User: The target is a DUF3237 family protein from Lachnospiraceae.

Target sequence: MKTVELKALEVMEINVECRNIIEIGGNETGYQKVFQITGGDFQGEGIRGRVVPCGADWNIKYGYHGQGYGYILETQDGIHIVIENRGMYPCGQGGETRIWTSPSFFAPTGAYEYLNYGVYAAELHDVREEEGIRVRIVVYRLM

Starting binder: SLREVPEVIVRFEFLTPLTDRELADLARLVGDALSASPPFADFTLREIRGEKLDPETGRVRVTYRFVRR

Backbone model:
């Protein structure tokens, strides 16, 4: 009968700089580290700007899953948007393996509020550095 | 209405090929996203298809086909 086709369109690429690793350690619920967000940039169709150097990535790993807290994006026209990027972290070893995440947005009423209503998937690549992590996030809108 | 839709196709394009693990993990993530979206709550993955778009760069299209349970 009817087939619904969803094209997963890239809507944004985000580069997050995180430093100053604070190792919390582990317990029966997981292992936690905290990374200070020090900056970055982002761009997409009709939207671009910087990652606000505010807050931290509260990274918790428990088996196959991981969680992070939100980042603040500032658009070139001065609008602030929160992105919360939850991820799946593979158990065990891997080379350069893409990590998939399920981001969501909190954008204020206005030009960017369309971000609030999408369903998203993201491709995450990270590079470890001496004092932190540099993270590239490619966000796709599914619907 | 979407209750009569027999299948949902989700397509991605990537600049580089995916490993089998990456394909499976993405399929799970997409399936979870569909299940959380009321119109698509009763669909399950039936097929994964890859198509090479540029053999020299490794650019690919990945197609997930979900069918109603």
């Amino acid at each position: 009968m009817k087939t619904v086709e969803l094209k997963a369109l890239e809507v944004m690429e985000i580069n997050v700089e995180c430093r100053n690793i604070i190792e919390i350690g582990g317990n029966e619920t997981g292992y936690q580290k905290v990374f200070q967000i020090t900056g970055g940039d982002f761009q997409g169709e009709g939207i671009r700007g910087r990652v606000v150097p505010c807050g931290a990535d509260w990274n918790i790993k428990y088996g196959y899953h991981g969680q992070g807290y939100g980042y603040i994006l500032e658009t070139q026209d001065g609008i602030h948007i929160v992105i919360e990027n939850r991820g799946m972290y593979p158990c065990g070893q891997g080379g350069e393996t893409r990590i998939w995440t399920s981001p969501s947005f909190f954008a204020p009423t206005g030009a960017y509020e369309y971000l609030n209503y999408g369903v998203y998937a993201a491709e995450l690549h990270d590079v470890r550095e001496e004092e932190g992590i540099r993270v590239r996030i490619v966000v796709y809108r599914l619907m | 209405s979407l209750r009569e839709v027999p299948e949902v196709i989700v397509r991605f394009e990537f600049l580089t090929p995916l490993t089998d693990r990456e394909l499976a993990d993405l399929a799970r993530l997409v399936g979870d996203a569909l299940s959380a979206s009321p119109p698509f709550a009763d669909f399950t993955l039936r097929e994964i298809r890859g198509e090479k778009l540029d053999p020299e760069t490794g650019r690919v299209r990945v197609t997930y086909r979900f069918v109603r349970r």

Model: All structures and outcomes here are computed, and none has been measured.

User: The first round makes Val8→Met and Glu22→Gln in the binder. Val8 touches target Leu6, while Glu22 contacts target Thr97, Arg98 and Trp100, with a salt bridge to the arginine. What happens?

Model: A large loss is predicted, and the binder has no reliable placement. Glutamine cannot form that salt bridge, which may matter, though the longer methionine could also disturb the fit.

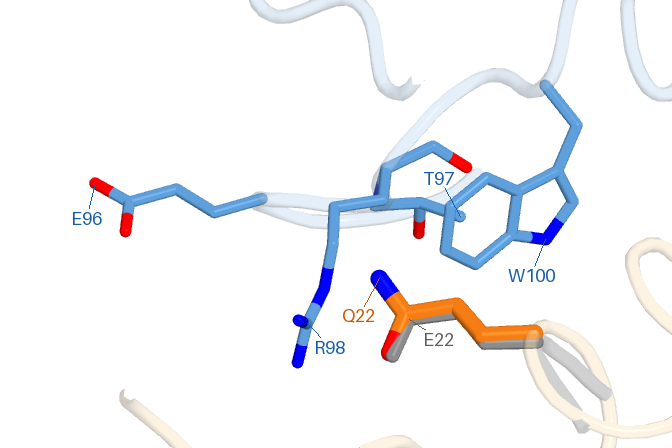
Glu22→Gln overlaid on the earlier pose near target Arg98 and Trp100, with the old side chain gray, the new one orange and target residues blue. These views use one predicted model apiece and draw its polar contacts as dashes; a bond that most other predictions lack is treated as absent in the text.

User: How about Glu4→Tyr, Arg11→Lys and Leu26→Ile? Glu4 has no lasting contact, Arg11 pairs with the target's backbone and salt-bridges its Glu5, and Leu26 meets target Trp100.

Model: These are computed to be very unfavorable, leaving the pose uncertain. Lysine keeps the charge but loses arginine's broad hydrogen-bonding group, and isoleucine suits helices less than leucine. Either could contribute.

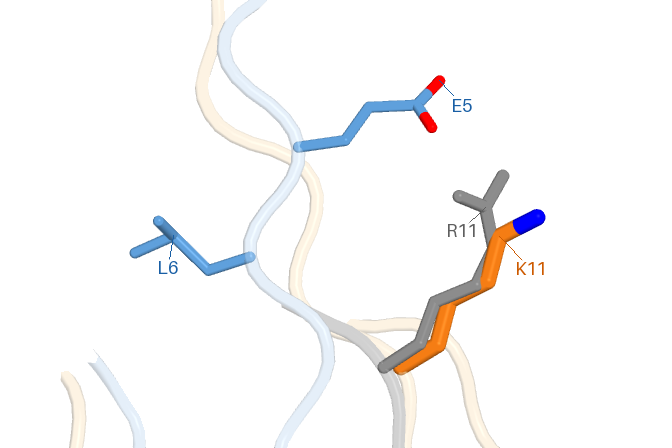
Arg11→Lys overlaid on the earlier pose, beside target Glu5 and Leu6.

User: Next come Phe14→Leu and Arg21→Lys. Phe14 lies against target Trp100 and Tyr140, while Arg21 only grazes the region around target Pro90.

Model: The predicted effect is strongly negative. Leu14 keeps both aromatic partners and Lys21 gains a salt bridge to target Glu96, but binder Thr16 and Glu22 each lose a hydrogen bond to target Arg98. That looser grip may outweigh the new charge pair.

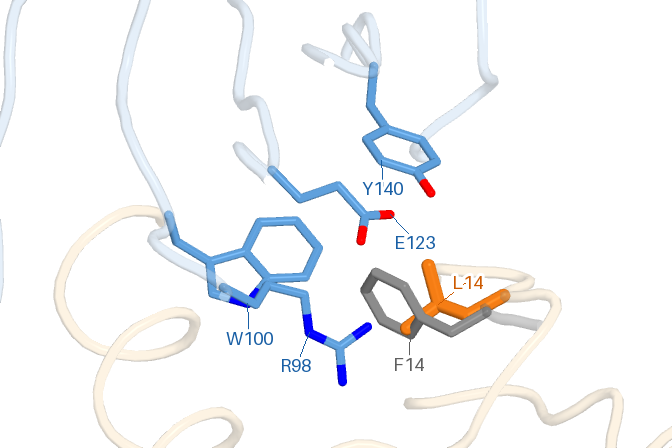
Phe14→Leu among target Arg98, Trp100, Glu123 and Tyr140.

User: What about Phe12→Glu, Ala33→Leu and Phe40→Ile? Phe12 contacts target Ala8, Tyr140 and Leu142. Ala33 skims target Val119 and Leu142, and Phe40 touches target Val4 and Met143.

Model: They are expected to reduce affinity sharply, and no dependable pose emerges. Burying a carboxylate among largely nonpolar neighbors is a plausible cost, although the other substitutions may share the blame.

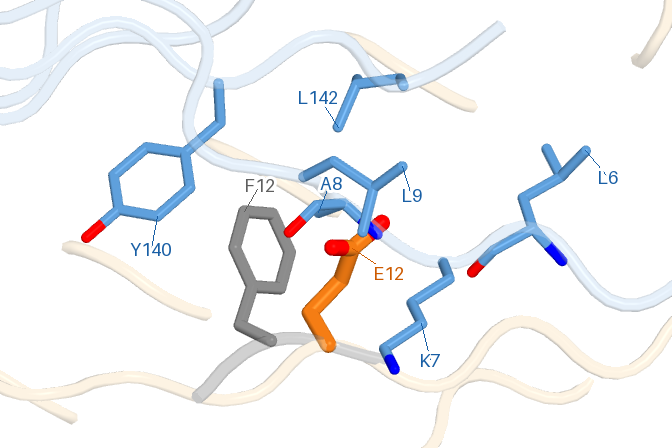
Phe12→Glu overlaid on the earlier pose, near target Ala8, Tyr140 and Leu142.

User: Suppose Arg11→Lys comes with Leu2→Glu and Pro17→Tyr. Arg11 bridges to target Glu5, Leu2 brushes target Val4, and Pro17's backbone hydrogen-bonds to target Arg98.

Model: Again the predicted loss is large, with no clear binding position. Lys11 is common to two such rounds, which casts suspicion on it without isolating it.

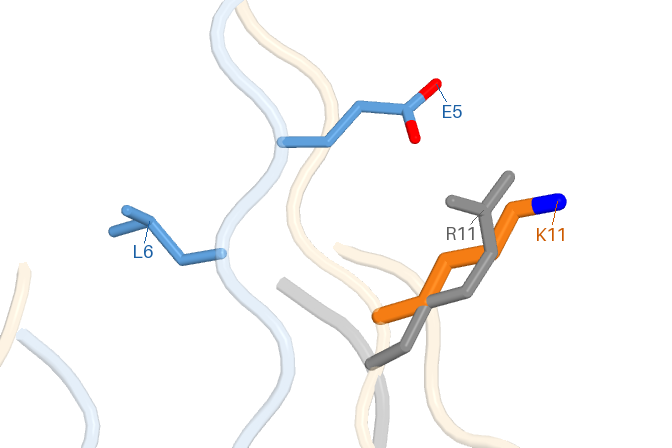
Arg11→Lys with target Glu5 and Leu6, overlaid on the earlier pose.

User: And Arg21→Tyr with Asp25→Trp? Both sit on the binder's helix, with Arg21 just reaching target Pro90 and its neighbors, and Asp25 target Met88 and Trp100.

Model: This pair is predicted to diminish binding greatly, and the pose becomes unreliable. Two bulky rings may crowd this edge of the interface.

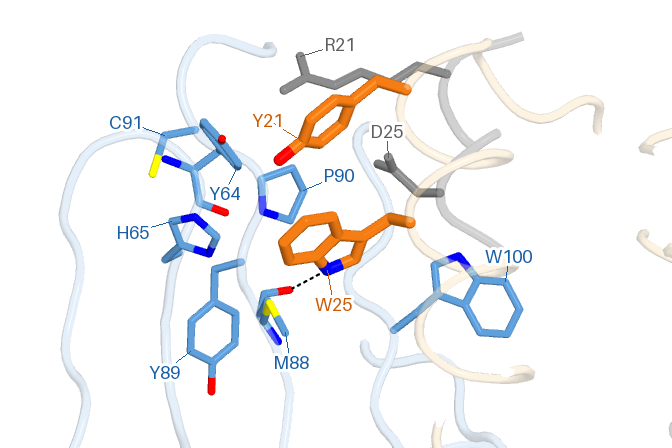
Arg21→Tyr and Asp25→Trp near target Met88, Pro90 and Trp100.

User: Now take Leu29→Ile and Pro39→Glu. Leu29, on the helix, rests against target Trp100, Thr101 and Ala121. Pro39, in a loop, has no persistent partner.

Model: The pair is computed to be favorable, giving a new best design so far. Ile29 keeps target Trp100 and Thr101 and trades Ala121 for Ser102, while Glu39 makes no stable contact. Binder Val10 reaches target Leu142, though a few contacts elsewhere lapse. Isoleucine's branched shape may fit this strand surface better, but an indirect effect of Glu39 is also possible. Both carry forward.

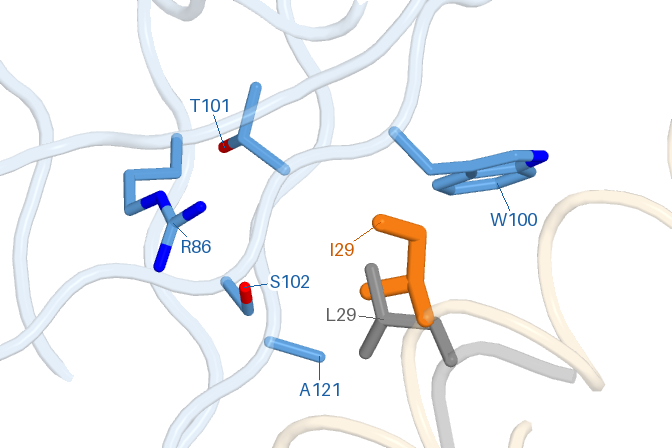
Leu29→Ile beside target Trp100, Thr101, Ser102 and Ala121.

User: On that design, what do Phe12→Val, Phe14→Met and Phe40→Met do? Phe12 now touches target Ala8 and Tyr140, Phe14 target Trp100, and Phe40 target Leu6.

Model: Their predicted effect is heavily negative, with no settled pose. All three replacements are hydrophobic, so the missing size and shape of the rings may be the problem.

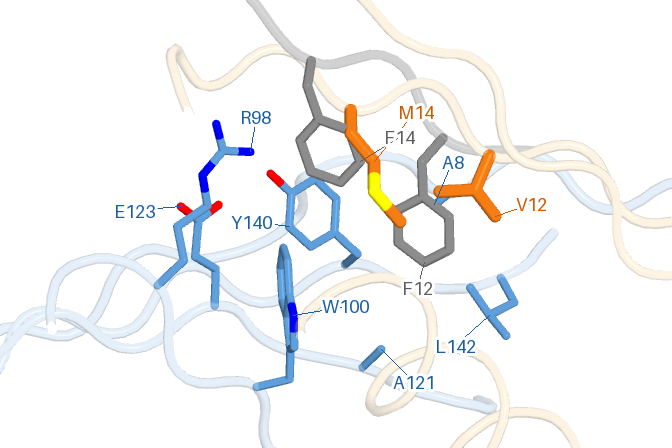
Phe12→Val and Phe14→Met overlaid on the earlier pose, near target Ala8, Trp100 and Tyr140.

User: Consider Ile9→Leu and Pro17→Met. Ile9 touches target Thr3 and Glu5 and pairs with the backbone of target Val4 and Leu6. Pro17 has its backbone bond to target Arg98.

Model: A steep loss is predicted, and the binder's placement is doubtful. Leucine favors strands less than the beta-branched isoleucine, so the pairing might weaken, though Met17's part is unresolved.

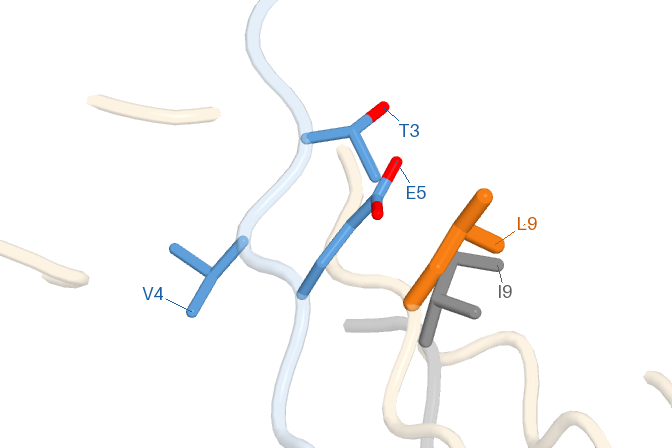
Ile9→Leu overlaid on the earlier pose, along target Thr3, Val4 and Glu5.

User: What follows from Phe14→Leu with Thr16→Lys? Phe14 leans on target Trp100, and Thr16 hydrogen-bonds to target Arg98 through both backbone and side chain.

Model: Affinity is expected to fall a long way, and no trustworthy pose is found. Lysine removes the hydroxyl and brings a positive charge near that arginine, a possible cost in this setting.

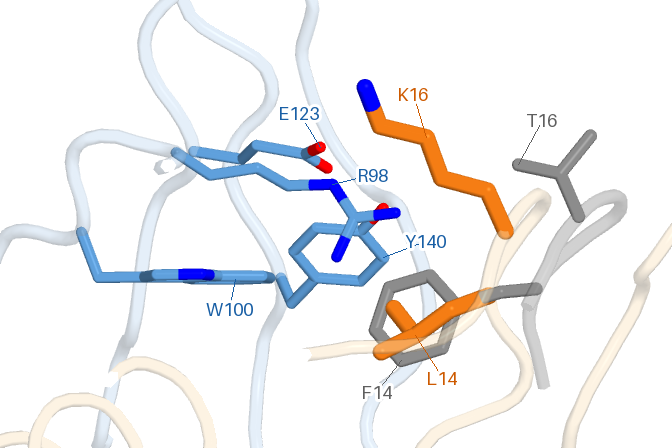
Phe14→Leu and Thr16→Lys near target Arg98, Trp100, Glu123 and Tyr140.

User: Then Leu2→Ile, Pro17→Ala and Leu26→Pro? Leu2 has no regular contact, Pro17's backbone bonds to target Arg98, and Leu26 sits against target Trp100.

Model: The set is computed to be highly unfavorable, with the pose unresolved. Proline is the likeliest cause, since it interrupts backbone hydrogen bonding in the middle of a helix.

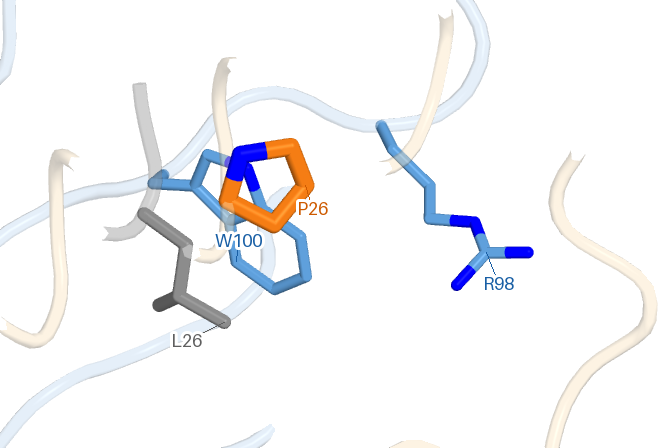
Leu26→Pro overlaid on the earlier pose, near target Arg98 and Trp100.

User: What if Phe14→Leu, Thr16→Lys and Pro17→Met come together? Phe14 contacts target Trp100, and the other two hydrogen-bond to target Arg98.

Model: Together they are predicted to boost binding, and all three join the best design so far. Leu14 still touches target Trp100, and Met17 keeps the backbone bond to Arg98. Lys16 is close to that arginine's like charge, but gains a salt bridge to target Glu123 and a hydrogen bond to Tyr140. The pose shifts, with binder Glu7 now pairing with the backbone of target Lys2.

Only Met17 separates this from the earlier Leu14 and Lys16 variant, yet it accompanied a predicted loss alongside Leu9, so context seems to matter. Replacing the rigid proline may let Lys16 reach its partners.

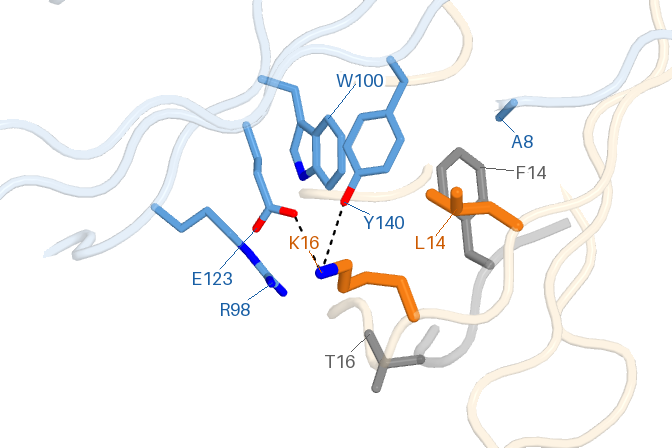
Thr16→Lys and Phe14→Leu near target Arg98, Trp100, Glu123 and Tyr140, with the old binder overlaid on the new pose.

User: From there, how do Glu13→Lys and Glu22→Arg fare? Glu13 lightly touches target Leu6 and Ala8. Glu22 salt-bridges target Arg98 and lies against Trp100.

Model: They bring a major predicted loss and an uncertain pose. Arg22 would face target Arg98 with the same charge, probably turning attraction into repulsion, though Lys13 may contribute too.

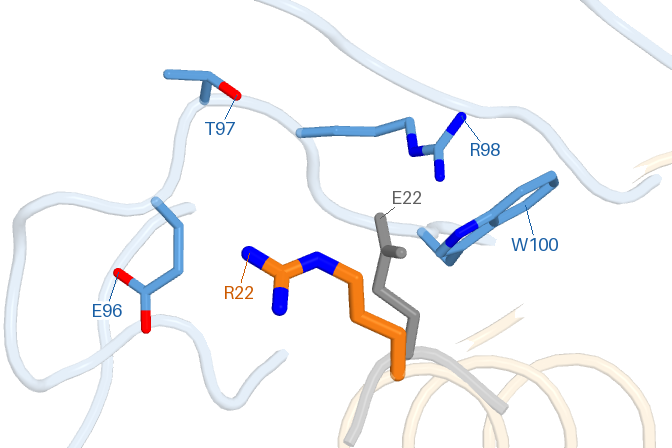
Glu22→Arg overlaid on the earlier pose, near target Glu96, Arg98 and Trp100.

User: And Leu14→Gln, Glu22→Ala and Leu34→Asn? Leu14 meets target Trp100, Glu22 bridges to target Arg98, and Leu34 covers target Val119 and Met143.

Model: The predicted effect is severely negative, and the binder finds no convincing position. Two hydrophobic contacts turn polar as a salt bridge is removed, so several causes are plausible.

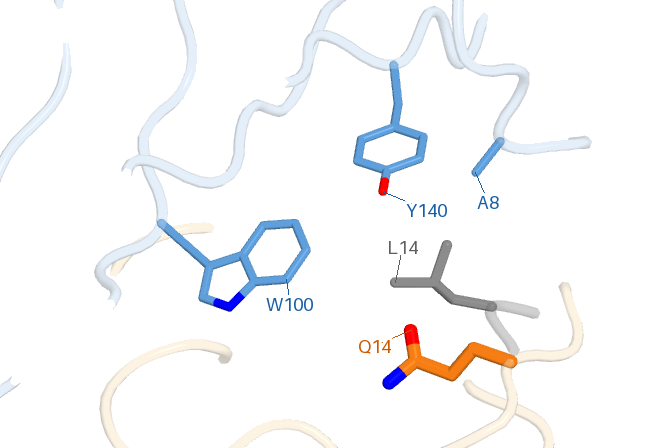
Leu14→Gln overlaid on the earlier pose, among target Ala8, Trp100 and Tyr140.

User: What of Arg21→Leu and Glu39→Phe? Arg21 grazes target Pro90, Cys91 and Gln93, and Glu39 now rests on target Met143.

Model: These are expected to reduce affinity substantially. Both new residues keep the same partners, while binder Ser1 loses its hydrogen bond to target Lys2 and binder Glu22 leaves target Trp100. Such small changes do not explain so large a drop.

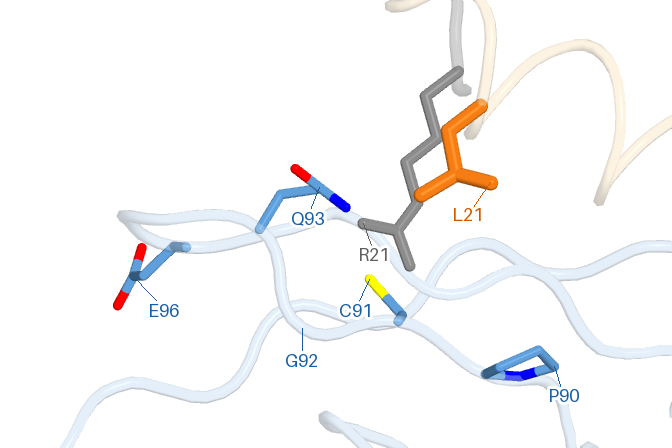
Arg21→Leu beside target Pro90, Cys91 and Gln93.

User: Take Arg21→Glu, Leu26→Tyr and Arg28→Lys. Arg21 skims the target's Pro90 loop, Leu26 contacts target Trp100, and Arg28 has no consistent partner.

Model: Binding is predicted to diminish markedly, with no reliable pose. Tyrosine may be too large beside target Trp100, and Glu21 could be repelled by the nearby target Glu96.

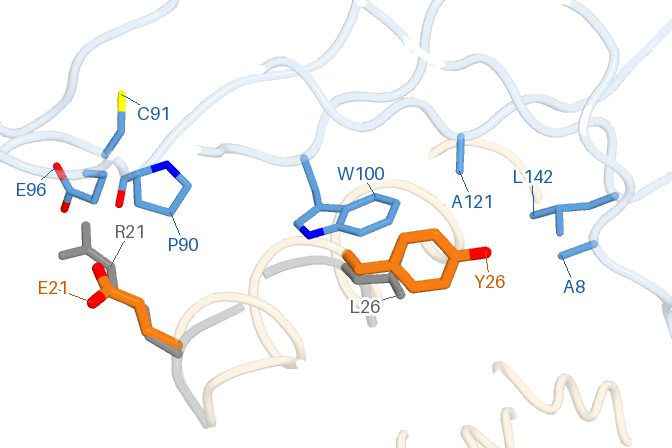
Leu26→Tyr and Arg21→Glu overlaid on the earlier pose, near target Pro90, Glu96 and Trp100.

User: How about Glu7→Asp, Asp25→Trp and Ala36→Glu? Glu7 touches target Met1 and pairs with Lys2's backbone, Asp25 meets target Pro90, and Ala36 makes no lasting contact.

Model: The combination is computed to be very unfavorable, and its placement is unclear. Aspartate is a poor strand former, and tryptophan may again lack room, but neither is tested alone.

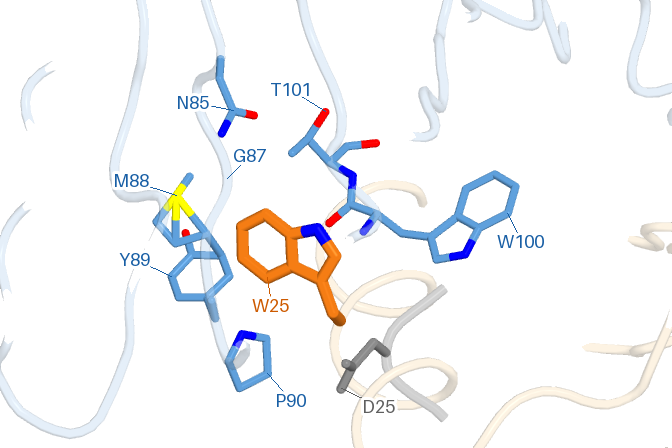
Asp25→Trp overlaid on the earlier pose, near target Met88, Pro90 and Trp100.

User: What happens with Arg21→Trp and Phe40→Met? Arg21 only brushes target Pro90, Cys91 and Gln93, while Phe40 lies against target Met143.

Model: A large loss is predicted. Trp21 settles against target Pro90 and binder Asp25 gains contact with target Trp100, but Met40 has no stable partner. Binder Leu18 and Glu22 lose target Trp100, and binder Phe12 loses target Leu142. The gain at the rim seems to come at the center's expense.

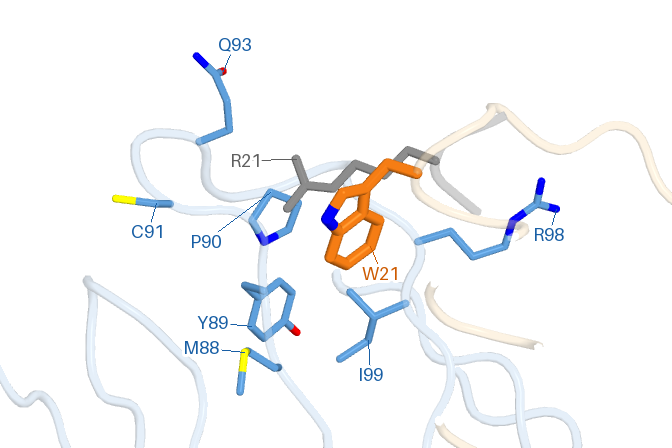
Arg21→Trp near target Tyr89, Pro90, Cys91 and Gln93.

User: Which design is best overall, and what does this target want?

Model: The best carries Phe14→Leu, Thr16→Lys, Pro17→Met, Leu29→Ile and Pro39→Glu. It is predicted to bind far better than the start, with a confidently modelled interface.

Final binder: SLREVPEVIVRFELLKMLTDRELADLARIVGDALSASPEFADFTLREIRGEKLDPETGRVRVTYRFVRR

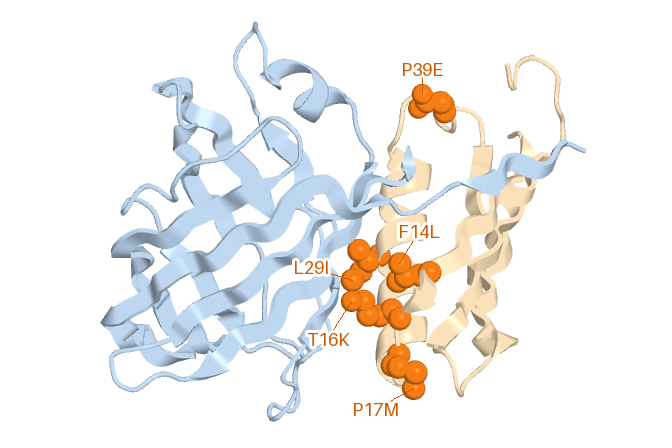
The whole final complex, with the target pale blue, the binder pale orange and side chains that differ from the start as orange spheres.

The predictions favor a binder strand that pairs with the backbone of target Lys2, Val4 and Leu6 through Glu7, Ile9 and Arg11, with that arginine also salt-bridging target Glu5. They favor hydrophobic cover: binder Leu14, Leu18 and Leu26 around target Trp100, Ile29 on target Thr101 and Ser102, Phe12 and Val30 on target Leu142, and Leu34 and Phe40 on target Met143. Around target Arg98, they favor an acid at binder position 22 and the backbone bond from Met17, together with Lys16 reaching target Glu123 and Tyr140.

They argue against removing the charge of binder Glu22, replacing Phe12 or Phe40, making the hydrophobic contacts polar, and putting proline or bulky rings at helix positions 21, 25 and 26. Every replacement of Arg21 also accompanies a predicted loss, despite its light contacts. Since each round combines substitutions, these preferences remain inferences.